Student: What surface of the target does the binder cover?

Tutor: A largely helical face of a bacterial HTH cro/C1-type domain-containing protein, with nonpolar side chains, exposed backbone and some charges. Every structure and binding effect here is a computed estimate that experiments would have to confirm.

Student: The target sequence is MIRIPTHRTPTHPGEMLLEEFLKPMGISQRELANAIKVPYQRINEIINGKRGITPSTALRLAKAFGVSSDFWMNVQLRWDLYFAKKAETAALDAIQPLPQAHMATNPMEAQH

The starting nanobody is QVQLVETGGGLVQAGGSLRLSCAASGNISSFNMVGWYRQAPGKQRELVAAITADGVEFYADSVQGRFTISRDNAKNAVYLQMNSLTPEDTAVYFCNAIRFPGFWSVKLKHYWGQGTQVTVSS

Folding the sequences together gives this model.
């Protein structure tokens, strides 16, 4: 019997921005847009899930909130990978591992 | 842990100015953001201004252009210059610092001063 892990849809970067940053800090979308010097519409579209976070926007948000740019890019990456994997399951299942599958691996998975 | 102590509050006539100061017991550059919130009687606490370690400034729409936030890392202090005050600016002003607990946590942690009263008379 194969155990299939349960996955939840990851948090969209816009939901992360709104629910975990703007609301707890008491900052509006317009105030954020002013602070990071982008058009209001860009922030609104990110919040509404219609726009992803680019490296440029991630750098601006990282500066504005004092977190690494890696944080925002990782949130976007999880979103993009989840939907890419979901859309391409059959194509990905057809791919065989390359010769590096001969590299020693261990049960600890610690070699990421 | 950090202690934040506000000074500079008081009574001022409409159109006047005040400068609030906040002294921190800890290193303010270790926080993601430091700044000021205010609470008027019967209202929710609201952001006034904040500044990041990298110098990015946030202002509430209601204070944009009238208030200026600054920080002095050497003195471990945060300042709020308030100009063109109106009675609507009457509130208790709280110094605030924000730290994210880590890379995997999305919960903000607020650190609060005890507040200083600002009263703007007509």
């Amino acid at each position: 019997m194969i155990r299939i892990p349960t996955h939840r849809t990851p948090t969209h970067p816009g939901e992360m921005l709104l629910e975990e940053f703007l609301k707890p800090m008491g900052i509006s979308q317009r105030e954020l847009a002013n602070a990071i010097k982008v058009p209001y519409q860009r922030i609104n579209e990110i919040i509404n899930g219609k726009r992803g976070i680019t490296p440029s926007t991630a750098l601006r948000l990282a500066k504005a909130f004092g977190v690494s740019s890696d944080f925002w890019m990782n949130v976007q990456l999880r979103w993009d990978l989840y939907f890419a994997k979901k859309a391409e399951t059959a194509a990905l299942d057809a791919i065989q591992p390359l010769p590096q599958a001969h590299m020693a691996t261990n049960p600890m998975e610690a070699q990421h | 842990q950090v202690q934040l102590v506000e000074t500079g509050g008081g009574l001022v006539q409409a159109g006047g100015s005040l400068r609030l100061s906040c002294a921190a017991s800890g290193n303010i550059s270790s926080f993601n953001m430091v700044g000021w919130y205010r609470q008027a009687p019967g209202k929710q606490r609201e952001l006034v201004a904040a500044i990041t370690a990298d110098g990015v400034e946030f202002y509430a729409d209601s204070v944009q252009g009238r208030f200026t936030i600054s920080r002095d890392n050497a003195k471990n202090a945060v300042y709020l210059q308030m100009n063109s005050l109106t009675p609507e600016d009457t509130a208790v002003y709280f110094c605030n610092a924000i730290r994210f607990p880590g890379f995997w946590s999305v919960k903000l942690k607020h650190y609060w001063g005890q507040g200083t009263q600002v009263t703007v008379s007509s």

Numbering runs sequentially along each chain, without an antibody scheme. The first trial is T52->G + F58->Y in the binder's CDR2. T52 rests on target A64, and F58 on target I27, L32 and A35. Beneficial, detrimental or neutral?

Tutor: Strongly detrimental, by prediction. No reliable pose emerges. Glycine removes a packing side chain and tyrosine brings a hydroxyl to a nonpolar patch, so either could be responsible.

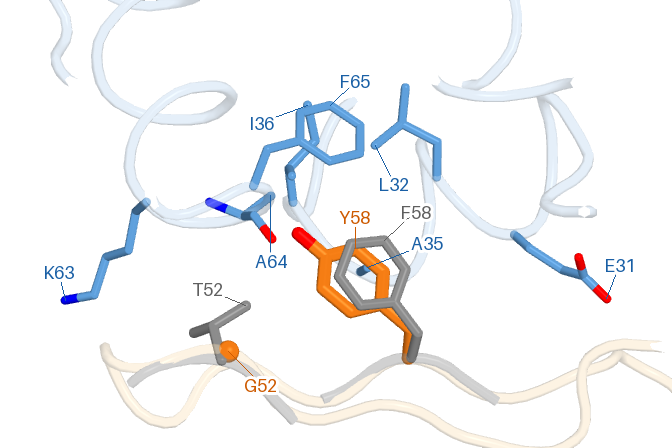
T52->G + F58->Y overlaid on the earlier pose near target L32, A35 and A64, with old side chains gray, new ones orange and target residues blue. The close-ups each come from a single predicted structure, whose polar contacts are dashed; the description keeps to bonds found in a majority of the models.

Student: W104->S + S105->G, in CDR3? W104 grazes target R78, and S105 has no steady partner. Which way does affinity move?

Tutor: Upward in the prediction, making this the incumbent. Neither new residue holds a target contact, so contacts don't explain the gain.

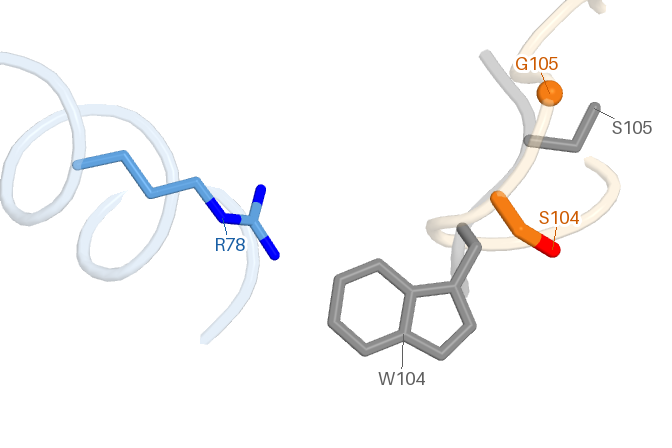
W104->S + S105->G with target R78.

Student: V106->P + L108->A, also in CDR3? V106 has no stable contact at present, while L108 lies against target P24 and M25. Weaker or stronger?

Tutor: Neither, as modelled, so the incumbent stays. P106 brushes target E20. A108 keeps P24 and loses M25, but its backbone hydrogen-bonds to E20, which may compensate.

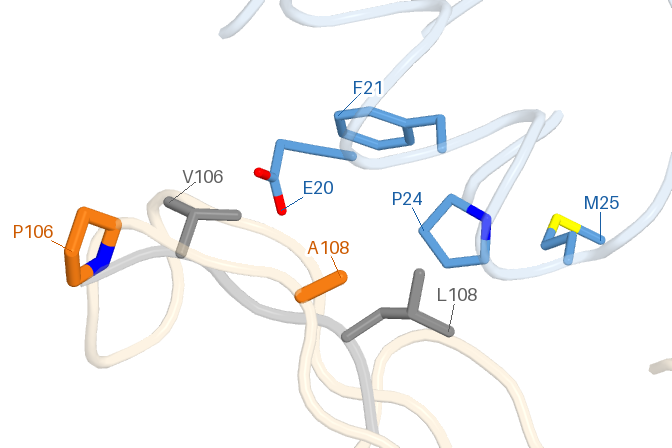
V106->P + L108->A beside target E20, P24 and M25.

Student: G102 skims target F71, and F103 sits against F71 and N74. True or false: G102->S + F103->R favors binding.

Tutor: True, the prediction says, and both mutations are carried forward. Neither new residue touches the target steadily. Polar side chains may suit an exposed loop, though the contacts offer no explanation.

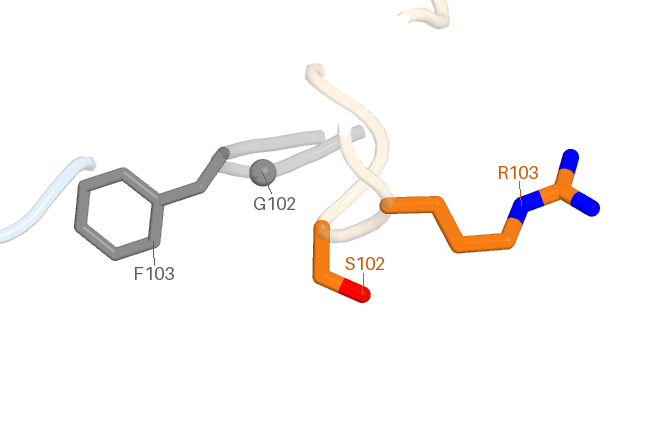
G102->S + F103->R, with the old binder overlaid on the new pose and no target residue near enough to draw.

Student: How would you label D54->M + K107->R? D54 in CDR2 leans on target K63, and K107 in CDR3 forms a salt bridge with target E20.

Tutor: Predicted detrimental, and not kept. Both contacts survive, leaving the cause unclear. Perhaps losing a negative charge beside K63 matters.

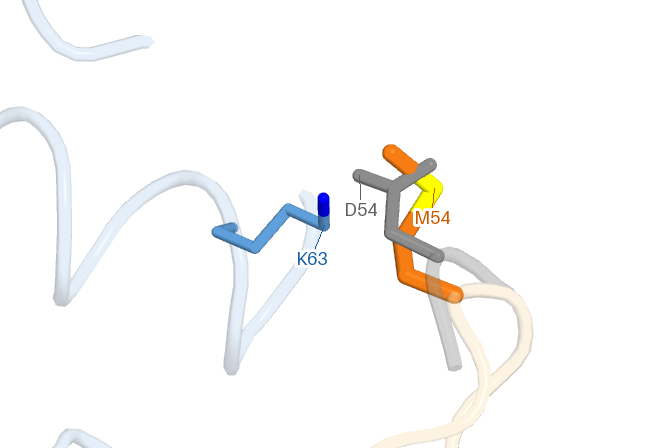
D54->M beside target K63.

Student: Where does T52->S + F100->R send affinity? T52 touches target A64, and F100 in CDR3 covers target F21, M25, F65 and V67.

Tutor: Sharply upward, as computed, giving a new incumbent. S52 keeps A64 and hydrogen-bonds to the K63 backbone. R100 lies along F21 and hydrogen-bonds to the E20 backbone. Binder F58 gains target A64 and F65, and V106 gains M16, although K107 loses its salt bridge. The binder may seat more snugly, but neither mutation can take sole credit.

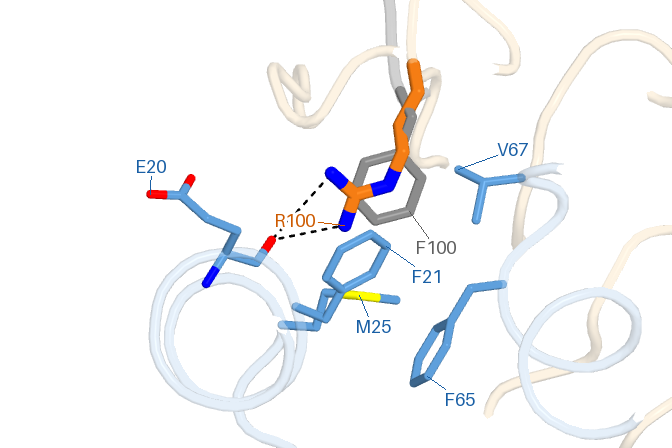
F100->R among target E20, F21, M25, F65 and V67.

Student: Weaker or stronger with Y59->W + H110->Y? Y59 in CDR2 only brushes target E31, and H110 in CDR3 hydrogen-bonds to the target's P24 backbone.

Tutor: Predicted weaker, so the incumbent stands. W59 remains marginal, and Y110 merely rests on P24. Binder N32 also loses its hydrogen bond to the target's F65 backbone. Giving up these bonds plausibly contributes.

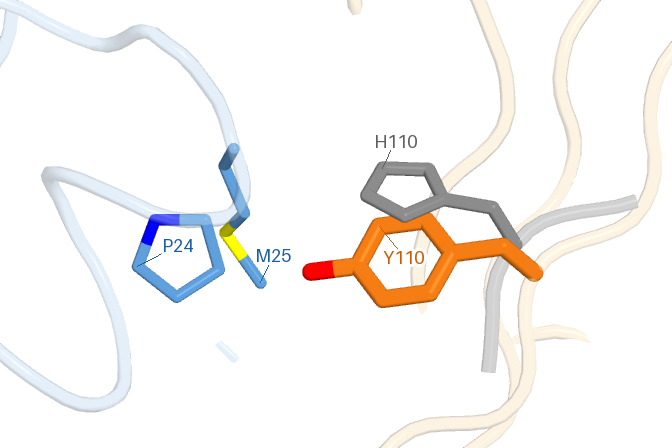
H110->Y near target P24 and M25.

Student: M33 in CDR1 contacts target M25 and F65, and V106 contacts M16, E20 and F71. Is it true that M33->I + V106->P helps?

Tutor: False; modelled binding is about the same, and neither is kept. I33 preserves methionine's partners, and P106 adds F21 to valine's. Both remain nonpolar, and gains and losses elsewhere seem to balance.

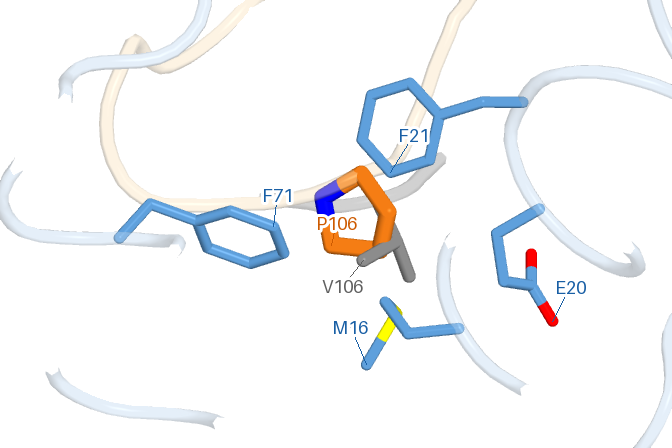
V106->P against target M16, E20, F21 and F71.

Student: What label fits S52->N + R100->S? The outgoing pair bonds to the target's K63 and E20 backbones and touches A64 and F21.

Tutor: Heavily detrimental in the prediction. N52 hydrogen-bonds to the K63 and A64 backbones and S100 to that of F65, but both lose their packing, and binder F58 loses target L32 and F65. The new bonds apparently cannot replace close nonpolar fit.

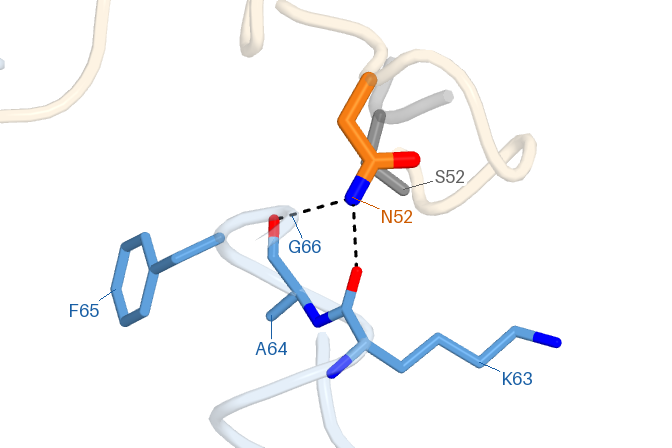
S52->N beside target K63, A64 and F65.

Student: Which direction for R103->P + V106->P? R103 grazes target V67, S68 and F71, while V106 rests on M16, E20 and F71.

Tutor: Neither; expected affinity holds, as does the incumbent. P103 has no lasting contact and P106 keeps only E20, suggesting that this stretch contributes little.

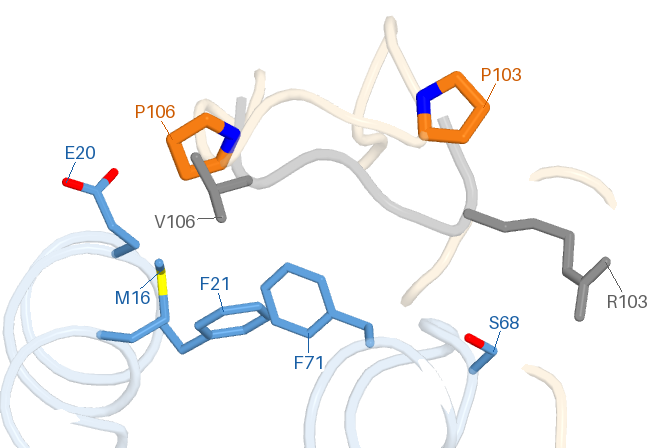
R103->P + V106->P near target M16, E20, S68 and F71.

Student: I98 in CDR3 touches target M25, and R100 engages E20 and F21. Is the binder weaker or stronger with I98->Y + R100->W?

Tutor: Much weaker, by prediction. Y98 still meets M25, while W100 covers F21, M25 and V67 and bonds to the F65 backbone. However, binder N32 loses its F65 bond, and V106 loses M16 and E20. Two large rings may crowd the interface.

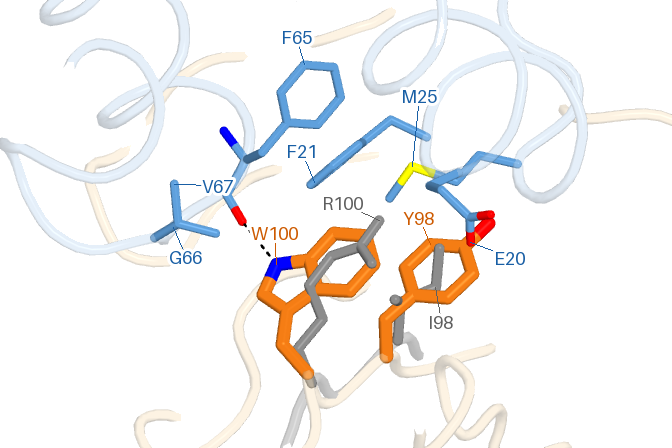
I98->Y + R100->W near target F21, M25, F65 and V67.

Student: True or false: R100->L + G105->V favors binding. R100 has those same partners, and G105 has no steady one.

Tutor: False; computed binding hardly changes, and the incumbent remains. L100 keeps F21 without the E20 hydrogen bond, and V105 finds no partner. Packing on F21 may matter more than arginine's charge.

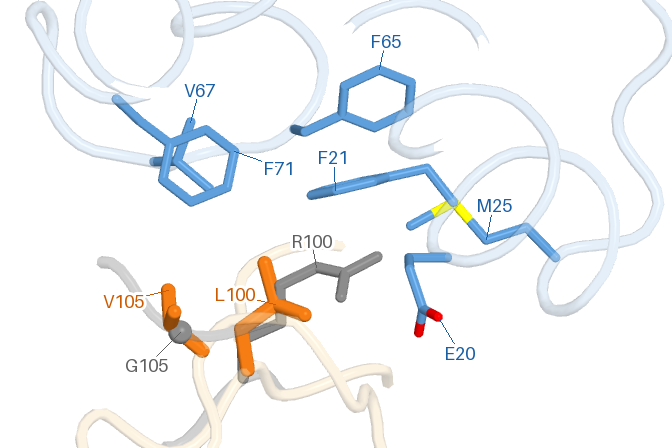
R100->L + G105->V near target E20, F21 and F71.

Student: How do you classify Y59->H + V106->Q? Y59 skims target E31, and V106 meets M16, E20 and F71.

Tutor: Predicted neutral, and not adopted. H59 stays peripheral and Q106 loses steady contact, so valine's packing looks dispensable.

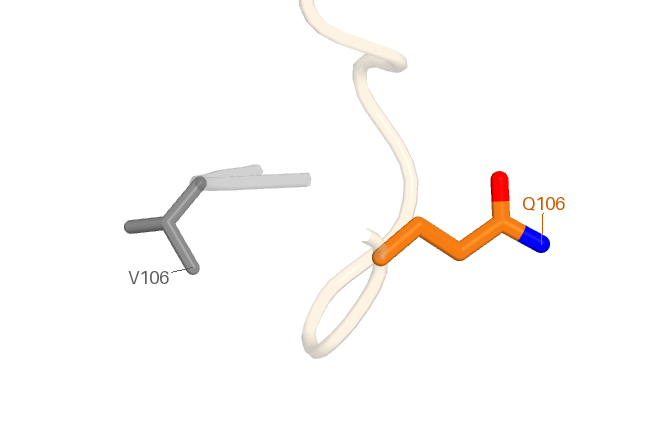
V106->Q, with the old binder overlaid on the new pose and no target residue close enough to show.

Student: Does M33->I + S104->Y shift affinity up or down? M33 lies on target M25 and F65, and S104 just reaches F71.

Tutor: Neither way in the model, so nothing is carried forward. I33 again keeps both partners, and Y104 meets target S68. Binder N32 loses its bonds to the F65 and G66 backbones, so those may be replaceable.

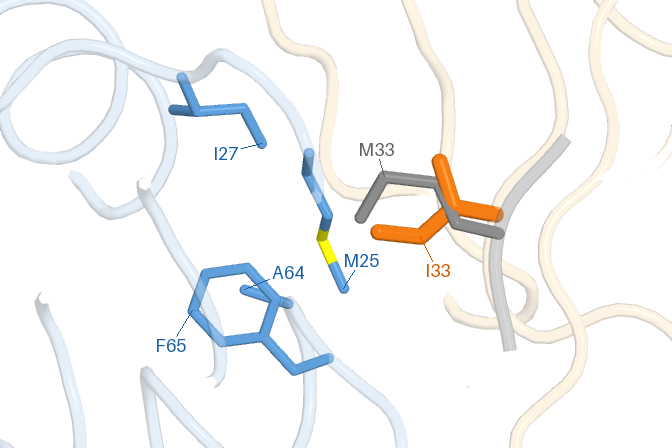
M33->I beside target M25 and F65.

Student: Weaker or stronger with M33->E + S52->D? M33 covers target M25 and F65, while S52 touches A64 and bonds to the K63 backbone.

Tutor: Predicted far weaker, with no dependable pose. Burying carboxylates against nonpolar side chains and backbone carbonyls is probably costly.

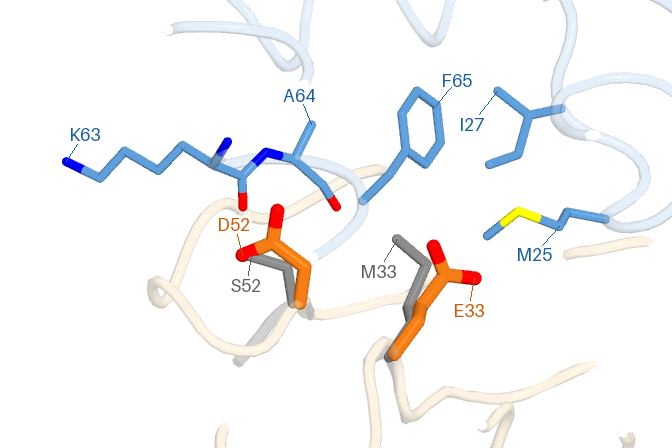
M33->E + S52->D overlaid on the earlier pose near target M25, K63, A64 and F65.

Student: From those same contacts, is it true that M33->D + S52->L favors binding?

Tutor: False; it is predicted to disfavor binding greatly, and no pose is convincing. Aspartate would face nonpolar M25 and F65, while leucine may be too bulky beside A64 and lacks serine's hydroxyl.

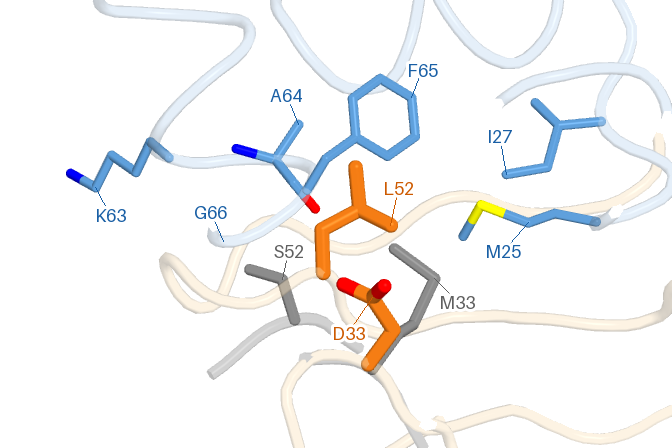
M33->D + S52->L overlaid on the earlier pose near target M25, K63, A64 and F65.

Student: Which design comes out best overall?

Tutor: The one carrying T52->S + F100->R + G102->S + F103->R + W104->S + S105->G, predicted to bind far better than the start, with a confidently modelled interface.

Its sequence is QVQLVETGGGLVQAGGSLRLSCAASGNISSFNMVGWYRQAPGKQRELVAAISADGVEFYADSVQGRFTISRDNAKNAVYLQMNSLTPEDTAVYFCNAIRRPSRSGVKLKHYWGQGTQVTVSS

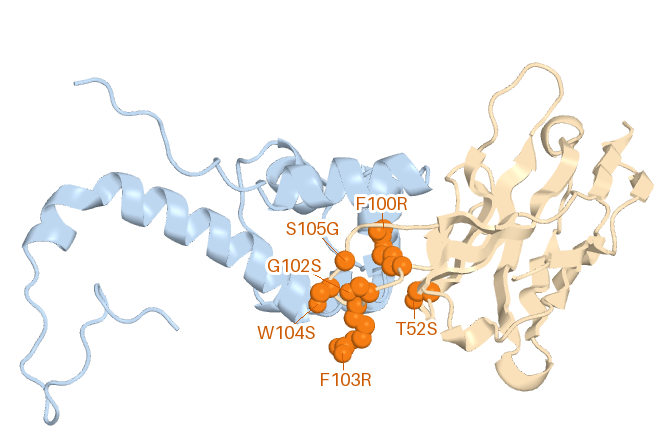
The final complex, with the target pale blue, the binder pale orange and side chains that differ from the start as orange spheres.

Student: What does this target want from a binder?

Tutor: The predictions favor nonpolar cover with polar groups that reach exposed backbone. Target M25 is surrounded by binder M33, Y37, I98 and L108, and F58 covers target I27, L32, A35, A64 and F65. Position 33 suits methionine or isoleucine, 52 a small hydroxyl near the target's K63 backbone, and 100 arginine or leucine against F21. D54 and H110 look worth keeping, while positions 102 to 106 tolerate variety and appear to need no aromatics.

The predictions discourage acids at 33, large rings at 98 and 100 together, serine at 100, and glycine, asparagine, aspartate or leucine at 52. Because the mutations came in pairs, each of these preferences remains an inference.